Client: The target is a DUF29 domain-containing protein from Pleurocapsales, and the binder is a nanobody.

Target sequence: MMVNEARLYNQDFNLWLEQTAIAIKNQDVANMDWEGLLETIEDMGASEKRALRSYVKRLIEHILKLKYWESERQYNQKHWEKEIVNFREEIKDILKDSPSLNSYLEENYQDWFRKSVKAMAKEFDLPKDIFEPLETILKDE

Starting nanobody: EVQLVESGGGVVQPGGSLRLSCVASRIIFRFAAMAWYRQTPGNQRDWLATITSRGSTNYADSVKGRFTVSRDNAKNTVYLQMNSLRPEDTALYYCRDVLDDYWGQGTLVTVSS

Predicted complex (target, then binder):
């Protein structure tokens, strides 16, 4: 199956956006680029999920650093504590705005925690079989 | 390549006000938490304020009540309104994209007594 390289979507995305907005305003169903519109909506959804995943993984990593990276704690504790507050607030705001992402988070949380532990174990020693429930990670103070 | 461009710095007398802007390009600004920092020569960057992607704010005690962070997602811009400026507020001011950890080049604020 060949990709249509002549599509406006691929040639000038900004112009495609402007023209597509006009088509929507005019309810021009017959000339709508449904493929481009679907691709755009799916990309926006993927970007929101990527942001949530990034904040959750970074939150986990900072909590692990604060608890177990003793050699660096005296230099970084204040920075890590501030980052933890900010990551928690962002995650809570995302989930308040997009409650359907709770299921996505719950379904993926154990995998993200395990991968964060694996990444941090390359930097400092961690207890075996460490795990923290999602509720604990999101609980402030 | 991501670019964060701060502007609005300048020279102001104590008690004055300035509004800084940071325009972001080539980031997904809608989903990024944004933060403001400042730096004096020979010192580390000091955190000032953070605004979440949805607009919740948090401030360092040193600026709370005097500085206000806000955002305009349609313009990919974060702002820092600085009121009641003091000589100790003199610094290079940076914005930061917290999601992907990008920094701007900074804008200089001088509060001359």
């Amino acid at each position: 199956m060949m990709v249509n390289e002549a599509r406006l979507y691929n040639q000038d995305f900004n112009l495609w956006l402007e023209q597509t907005a006009i088509a929507i305003k005019n309810q021009d169903v017959a000339n709508m680029d449904w493929e481009g519109l679907l691709e755009t909506i799916e990309d926006m959804g993927a970007s929101e999920k990527r942001a949530l995943r990034s904040y959750v993984k970074r939150l986990i990593e900072h909590i692990l650093k604060l608890k177990y990276w003793e050699s660096e704690r005296q230099y970084n504790q204040k920075h890590w504590e501030k980052e933890i507050v900010n990551f928690r607030e962002e995650i809570k705001d995302i989930l308040k705005d997009s409650p359907s992402l709770n299921s996505y988070l719950e379904e993926n949380y154990q995998d993200w925690f395990r991968k964060s532990v694996k990444a941090m174990a390359k930097e400092f020693d961690l207890p075996k079989d460490i795990f923290e429930p999602l509720e604990t990670i999101l609980k402030d103070e | 390549e991501v670019q964060l461009v701060e502007s609005g710095g300048g020279v102001v007398q104590p008690g004055g006000s300035l509004r800084l802007s940071c325009v972001a390009s080539r980031i997904i600004f809608r989903f990024a938490a944004m933060a403001w920092y400042r730096q004096t020569p020979g010192n580390q960057r000091d955190w000032l304020a953070t605004i979440t992607s949805r607009g919740s704010t948090n401030y360092a005690d040193s600026v709370k009540g005097r500085f206000t962070v806000s955002r305009d997602n349609a313009k990919n811009t974060v702002y820092l309104q600085m009121n009641s400026l003091r000589p100790e507020d003199t610094a290079l001011y940076y914005c930061r994209d917290v999601l992907d950890d990008y920094w701007g080049q900074g804008t200089l604020v001088t509060v001359s007594s």

Where do they meet?

Consultant: On target helices spanning Ser47 to Arg58 and His79 to Asp97, where acidic residues mix with nonpolar ones. Numbering is sequential along each chain, with no antibody scheme. All structures and binding outcomes here are computed predictions, not measurements.

Client: Does the first mutation, T52H, weaken or strengthen the grip?

Consultant: It strengthens the predicted grip and gives us our working design. In CDR2, binder Thr52 rests against target Glu89 and Glu90 and hydrogen-bonds to Asp93. Histidine gives up that bond, bonds to both glutamates and reaches target Asn86, so its ring may cover this patch better.

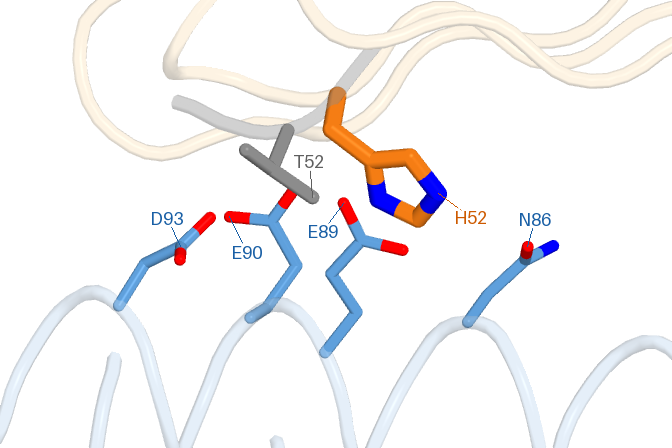
T52H beside target Asn86, Glu89, Glu90 and Asp93, with the old side chain gray, the new one orange and target residues blue. Dashes in these pictures mark polar contacts in a single prediction; a bond that most other predictions lack is treated as absent in the text.

Client: Would I28D with H52F be preferred over the working design?

Consultant: Yes, it is predicted to bind better, and both mutations stay. Binder Asp28 hydrogen-bonds to target Ser47, which isoleucine only leaned on. Binder Phe52 keeps histidine's packing without its hydrogen bonds, suggesting those are dispensable. Neither mutation can be credited alone.

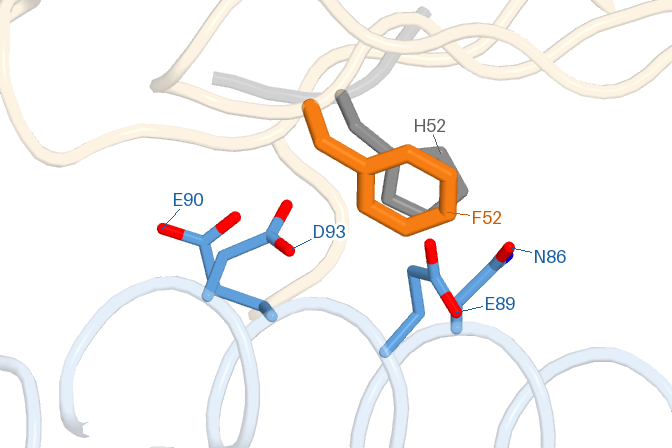
H52F beside target Asn86, Glu89, Glu90 and Asp93.

Client: Could R30W with R54Y give a tighter hold?

Consultant: No, a far looser hold is predicted, with no reliable docking. Binder Arg30 only grazes target Met44, but binder Arg54 forms salt bridges with target Glu48 and Asp97. Trading two positive charges for bulky rings may suit this acidic surface poorly.

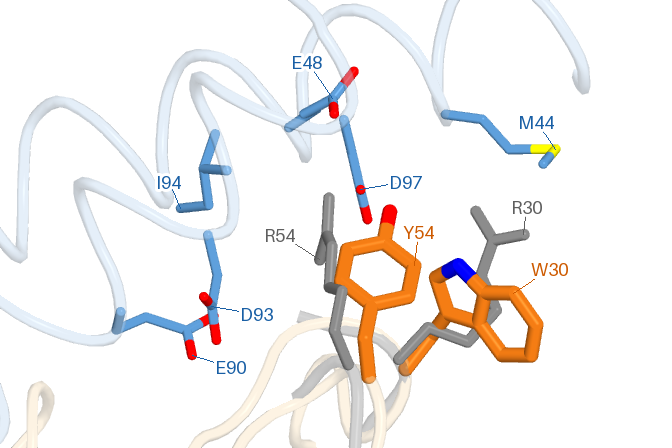
R54Y and R30W overlaid on the earlier pose, with target Met44, Glu48 and Asp97.

Client: What would you expect F31G with S56N to do to binding?

Consultant: Probably weaken it greatly, as no convincing complex emerges. Glycine removes the binder's Phe31 ring, which lies against target Ser47, Glu48 and Ala51. Asparagine might also disturb the bond from binder Ser56 to target Asp93.

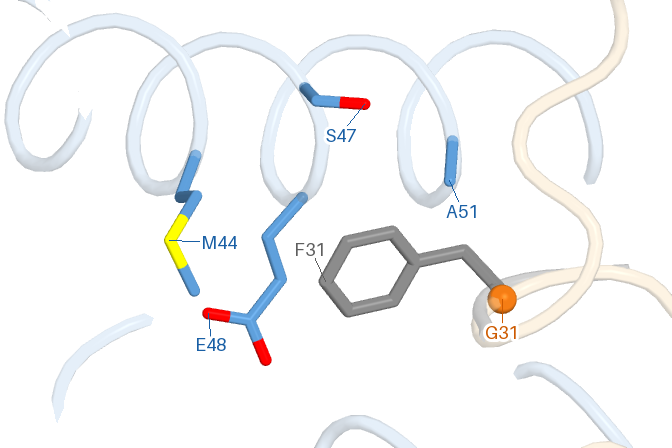
F31G overlaid on the earlier pose, with target Ser47, Glu48 and Ala51.

Client: What is the predicted consequence of F31S, S53Y and V98Q?

Consultant: Decline, a steep one that leaves the binder's placement uncertain. The Phe31 ring goes again, a large tyrosine replaces the serine bonded to target Glu90, and polar glutamine replaces the valine against target Asn86 and Phe87. Any of these could be responsible.

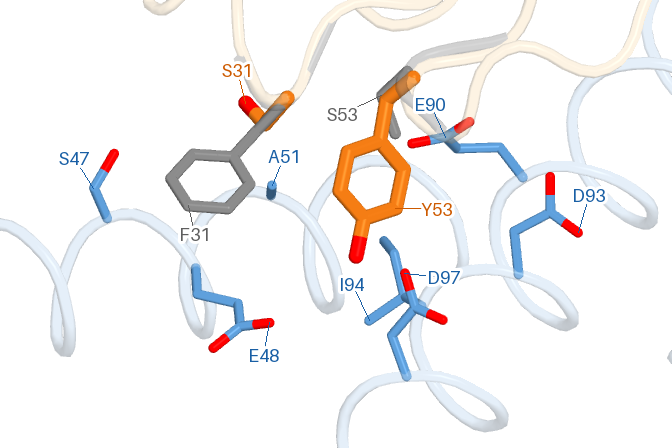
F31S and S53Y overlaid on the earlier pose, with target Ser47, Glu48, Ala51 and Glu90.

Client: Does D28E with L99E weaken or strengthen the grip?

Consultant: It greatly weakens the modelled grip, leaving no dependable pose. Binder Leu99, in CDR3, sits against target Ser54, Tyr55 and Arg58. Burying a charge there may be costly even beside an arginine, and the longer binder Glu28 may miss the bond to target Ser47.

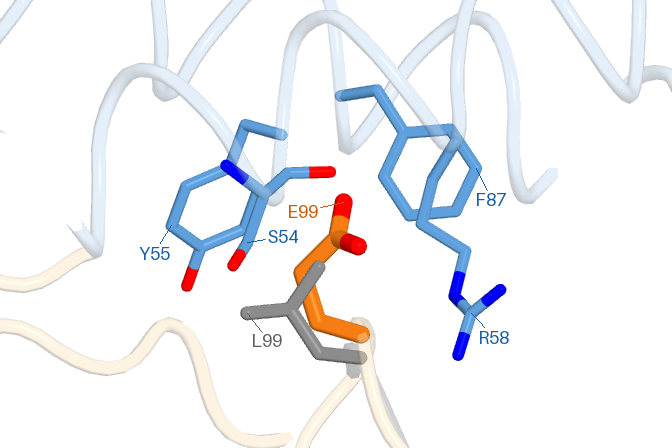
L99E overlaid on the earlier pose, with target Ser54, Tyr55 and Arg58.

Client: Would D28K alone be preferred over the working design?

Consultant: No, the working design is predicted to bind far better. Lysine loses the hydrogen bond to target Ser47. The binder shifts, and its Ala33 and Thr50 lose their bonds to target Tyr55 and Asn86. This step isolates position 28, where a long, positive side chain appears unsuitable.

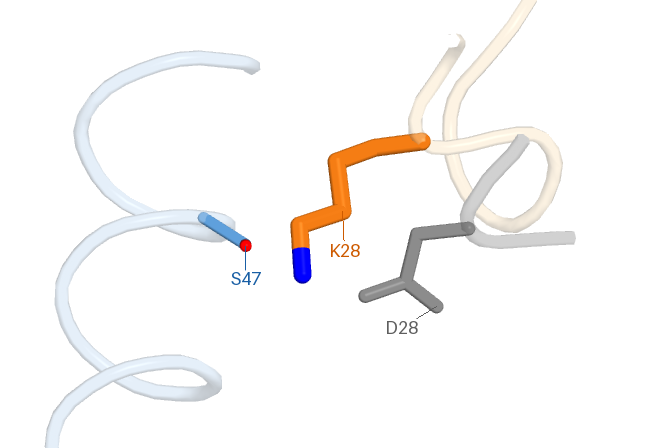
D28K beside target Ser47.

Client: Could D28S with R30Q tighten the hold?

Consultant: No, the computed hold is looser. Binder Ser28 still bonds to target Ser47, and binder Gln30 makes no lasting contact. Yet the pose moves, again breaking those Ala33 and Thr50 bonds while forming contacts elsewhere. A bond to Ser47 apparently does not secure the pose by itself.

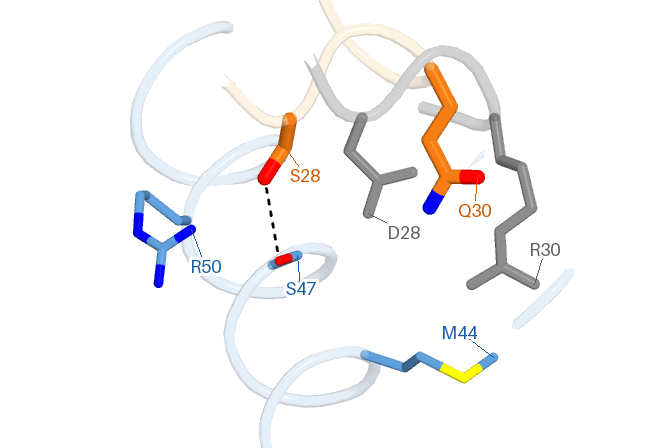
D28S and R30Q with target Met44, Ser47 and Arg50.

Client: What would you expect from R30Y with F31W?

Consultant: Probably stronger binding, so both carry forward. Binder Trp31 keeps phenylalanine's contacts, reaches target Ile94 and adds a hydrogen bond to target Ser47. Binder Tyr30 has no steady contact, and binder Arg54 loses both salt bridges and its own Ile94 contact. The larger ring at 31 is a plausible cause, though this step does not isolate it.

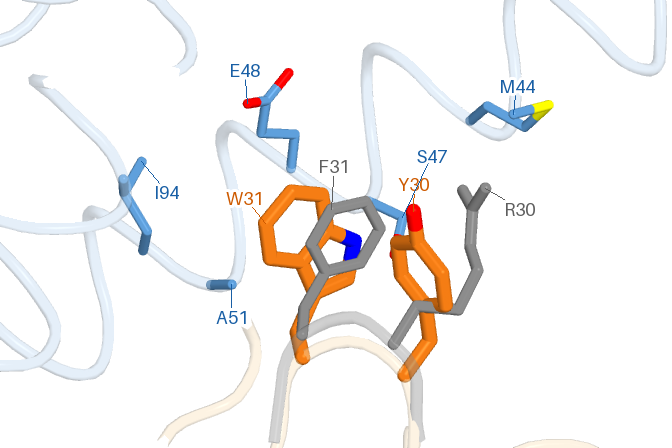
F31W and R30Y with target Met44, Ser47, Glu48, Ala51 and Ile94.

Client: What verdict describes the prediction for D28A with S53N?

Consultant: Decline. Alanine cannot keep the side-chain bond to target Ser47, and binder Asn53 loses serine's backbone and side-chain bonds to target Glu90. The binder shifts, perhaps because two loops lose polar anchors together.

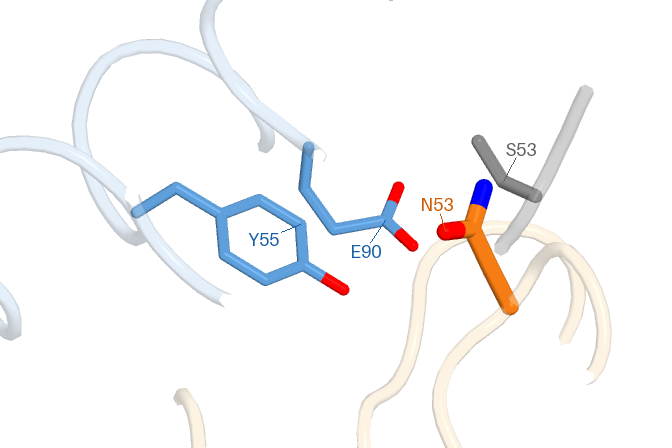
S53N beside target Tyr55 and Glu90.

Client: Does S53T with L99H weaken or strengthen the grip?

Consultant: It sharply weakens the predicted grip, with no trustworthy pose. Threonine retains a hydroxyl, but its extra methyl may crowd target Glu90. Histidine is more polar than leucine and may fit poorly against target Tyr55 and Arg58.

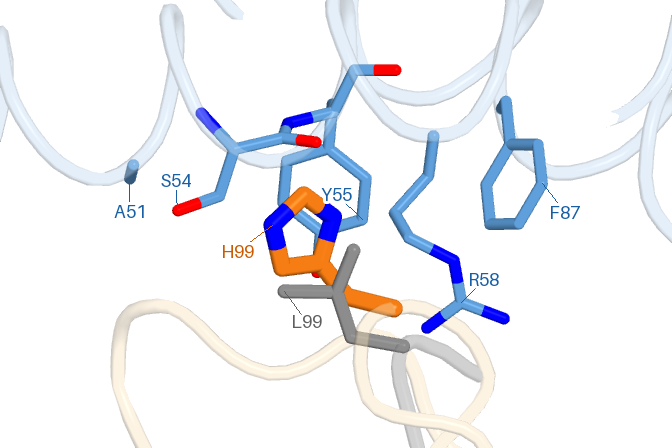
L99H overlaid on the earlier pose, with target Ser54, Tyr55 and Arg58.

Client: Would a variant with D28G, F52L and L99I be preferred?

Consultant: No, the working design is expected to bind better. Glycine drops the bond to target Ser47. Binder Leu52 touches the same residues as phenylalanine, while binder Ile99 trades packing against target Arg58 for Ala51. The missing bond is one candidate explanation, and altered shape another.

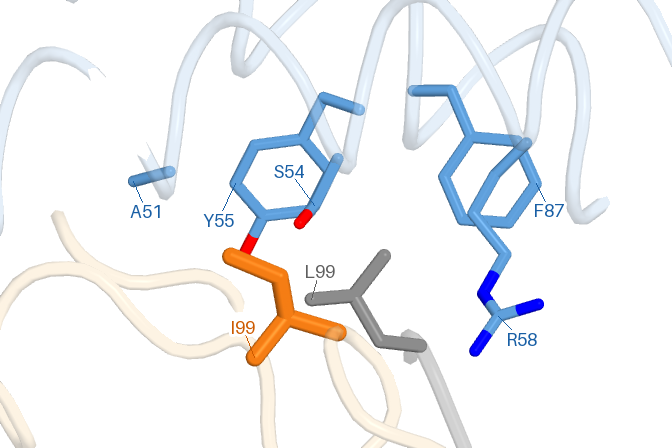
L99I beside target Ala51, Ser54, Tyr55 and Arg58.

Client: Could A33M, S56H and T57I give a tighter hold?

Consultant: Yes, the modelled hold is tighter, and all three join the working design. Binder Met33 keeps alanine's backbone bond to target Tyr55 and now nestles against Tyr55, Asn86, Phe87 and Glu90, probably filling spare room. Binder His56 bonds to target Glu89 as well as serine's partner, Asp93, and binder Asn58 also gains a bond to Glu89. Binder position 57 has no stable contact before or after. The individual contributions cannot be separated.

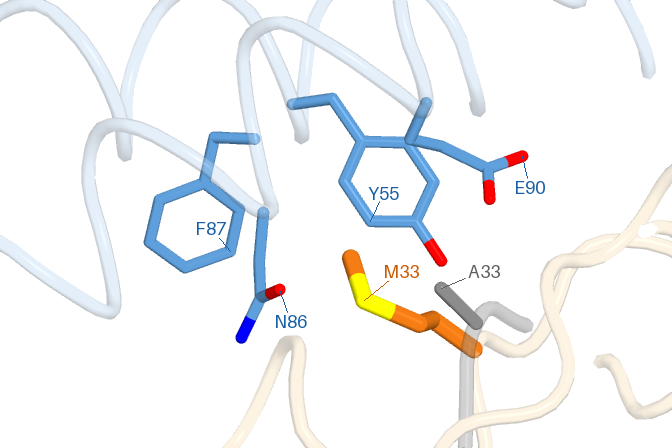
A33M beside target Tyr55, Asn86, Phe87 and Glu90.

Client: What should F52T with V98T do to binding?

Consultant: Probably weaken it. Binder Thr52 regains its bond to target Asp93 but no longer covers Asn86. Binder Thr98 makes a backbone bond to target Arg58 but loses valine's contact with Phe87. The packing seems worth more here than the added polar bonds.

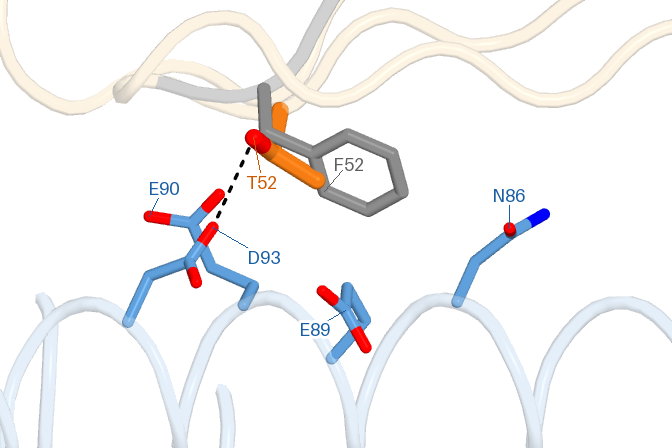
F52T beside target Asn86, Glu89, Glu90 and Asp93.

Client: What is predicted for D28G with W31F?

Consultant: Decline. Both hydrogen bonds to target Ser47 disappear, and the smaller ring no longer reaches target Ile94. Binder Arg54 recovers its salt bridges, apparently without making up the difference.

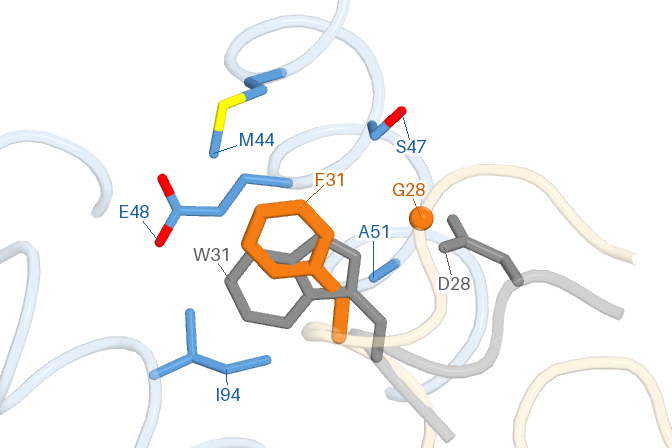
W31F and D28G with target Ser47, Glu48, Ala51 and Ile94.

Client: Do D28S, R96D and L99V weaken or strengthen the grip?

Consultant: They weaken the computed grip severely, and no credible docking remains. Binder Arg96 forms a salt bridge with target Glu83, which aspartate would probably repel. Valine also shortens the side chain against target Tyr55, and binder position 28 loses its charge, so the cause may be shared.

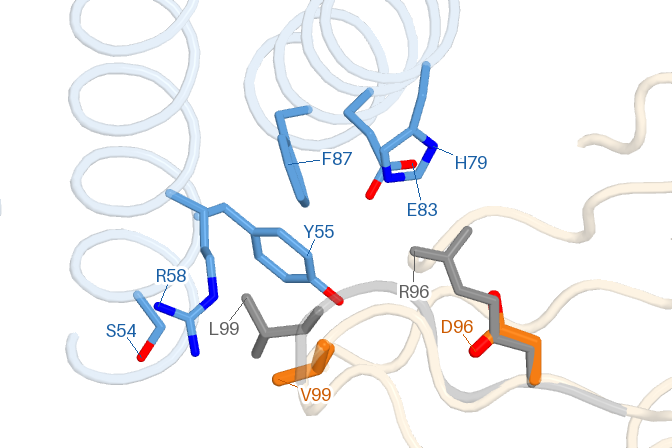
L99V and R96D overlaid on the earlier pose, with target Tyr55, Arg58 and Glu83.

Client: Would W31F with H56Y be preferred over the working design?

Consultant: No, the working design is predicted to bind far better, and the variant has no clear placement. Phenylalanine lacks tryptophan's reach and ring NH, while tyrosine may be too long to reproduce histidine's bonds to target Glu89 and Asp93.

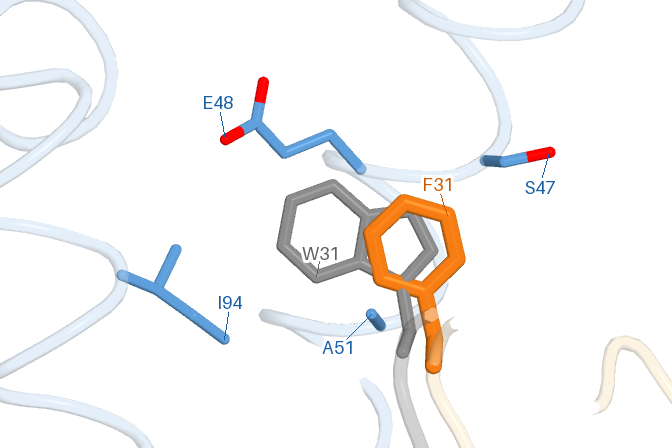
W31F with target Ser47, Glu48, Ala51 and Ile94.

Client: Could F52L, R96Q and L99F tighten the hold?

Consultant: No, a looser hold is expected. Binder Leu52 and Phe99 keep their predecessors' partners, but neutral Gln96 loses the salt bridge to target Glu83. That is the clearest suspect, although identical partners need not mean an equally snug fit.

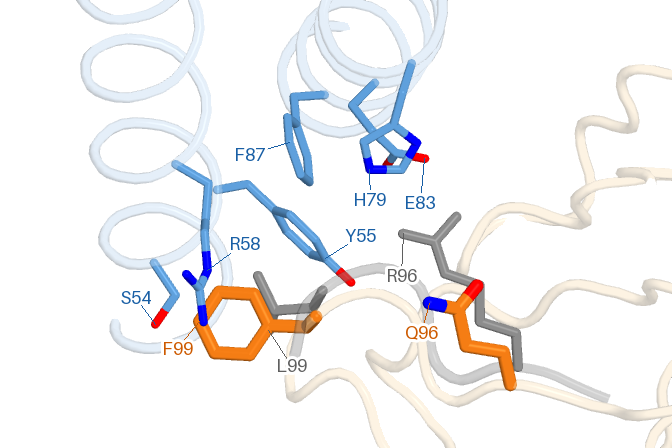
L99F and R96Q with target Ser54, Tyr55, Arg58 and Glu83.

Client: Which design comes out best overall?

Consultant: The one carrying I28D, R30Y, F31W, A33M, T52F, S56H and T57I. It is predicted to bind far better than the start, with a confidently modelled interface.

Final sequence: EVQLVESGGGVVQPGGSLRLSCVASRIDFYWAMMAWYRQTPGNQRDWLATIFSRGHINYADSVKGRFTVSRDNAKNTVYLQMNSLRPEDTALYYCRDVLDDYWGQGTLVTVSS

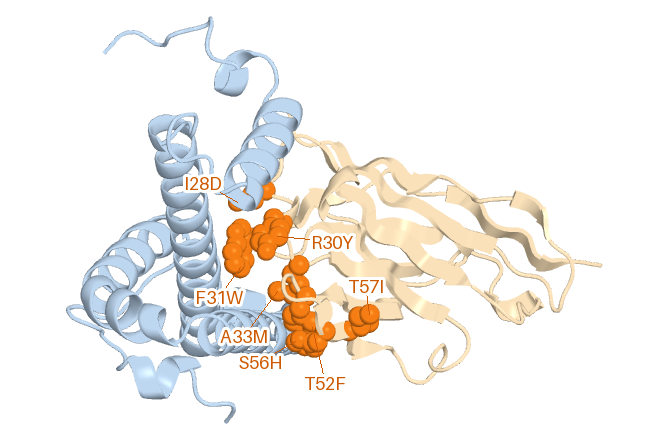
The final complex, with the target pale blue, the binder pale orange and side chains that differ from the start as orange spheres.

Client: What does this target want from a binder?

Consultant: The predictions favor broad packing supported by specific polar bonds. In CDR1, that means aspartate at 28 for target Ser47, tryptophan at 31 spanning target Ser47 and Ile94, and methionine at 33 against target Tyr55 and Phe87. In CDR2, they favor Phe52, a small Ser53 and His56 facing the target's acidic Glu89, Glu90 and Asp93. In CDR3, they favor Arg96 paired with target Glu83, and nonpolar Val98 and Leu99 against target Phe87 and Tyr55.

They argue most directly against lysine at binder position 28. Shrinking the binder's residue 31, enlarging 53, removing the positive charge at 96 or making 98 or 99 polar also looks unfavorable, though those lessons all come from combined mutations.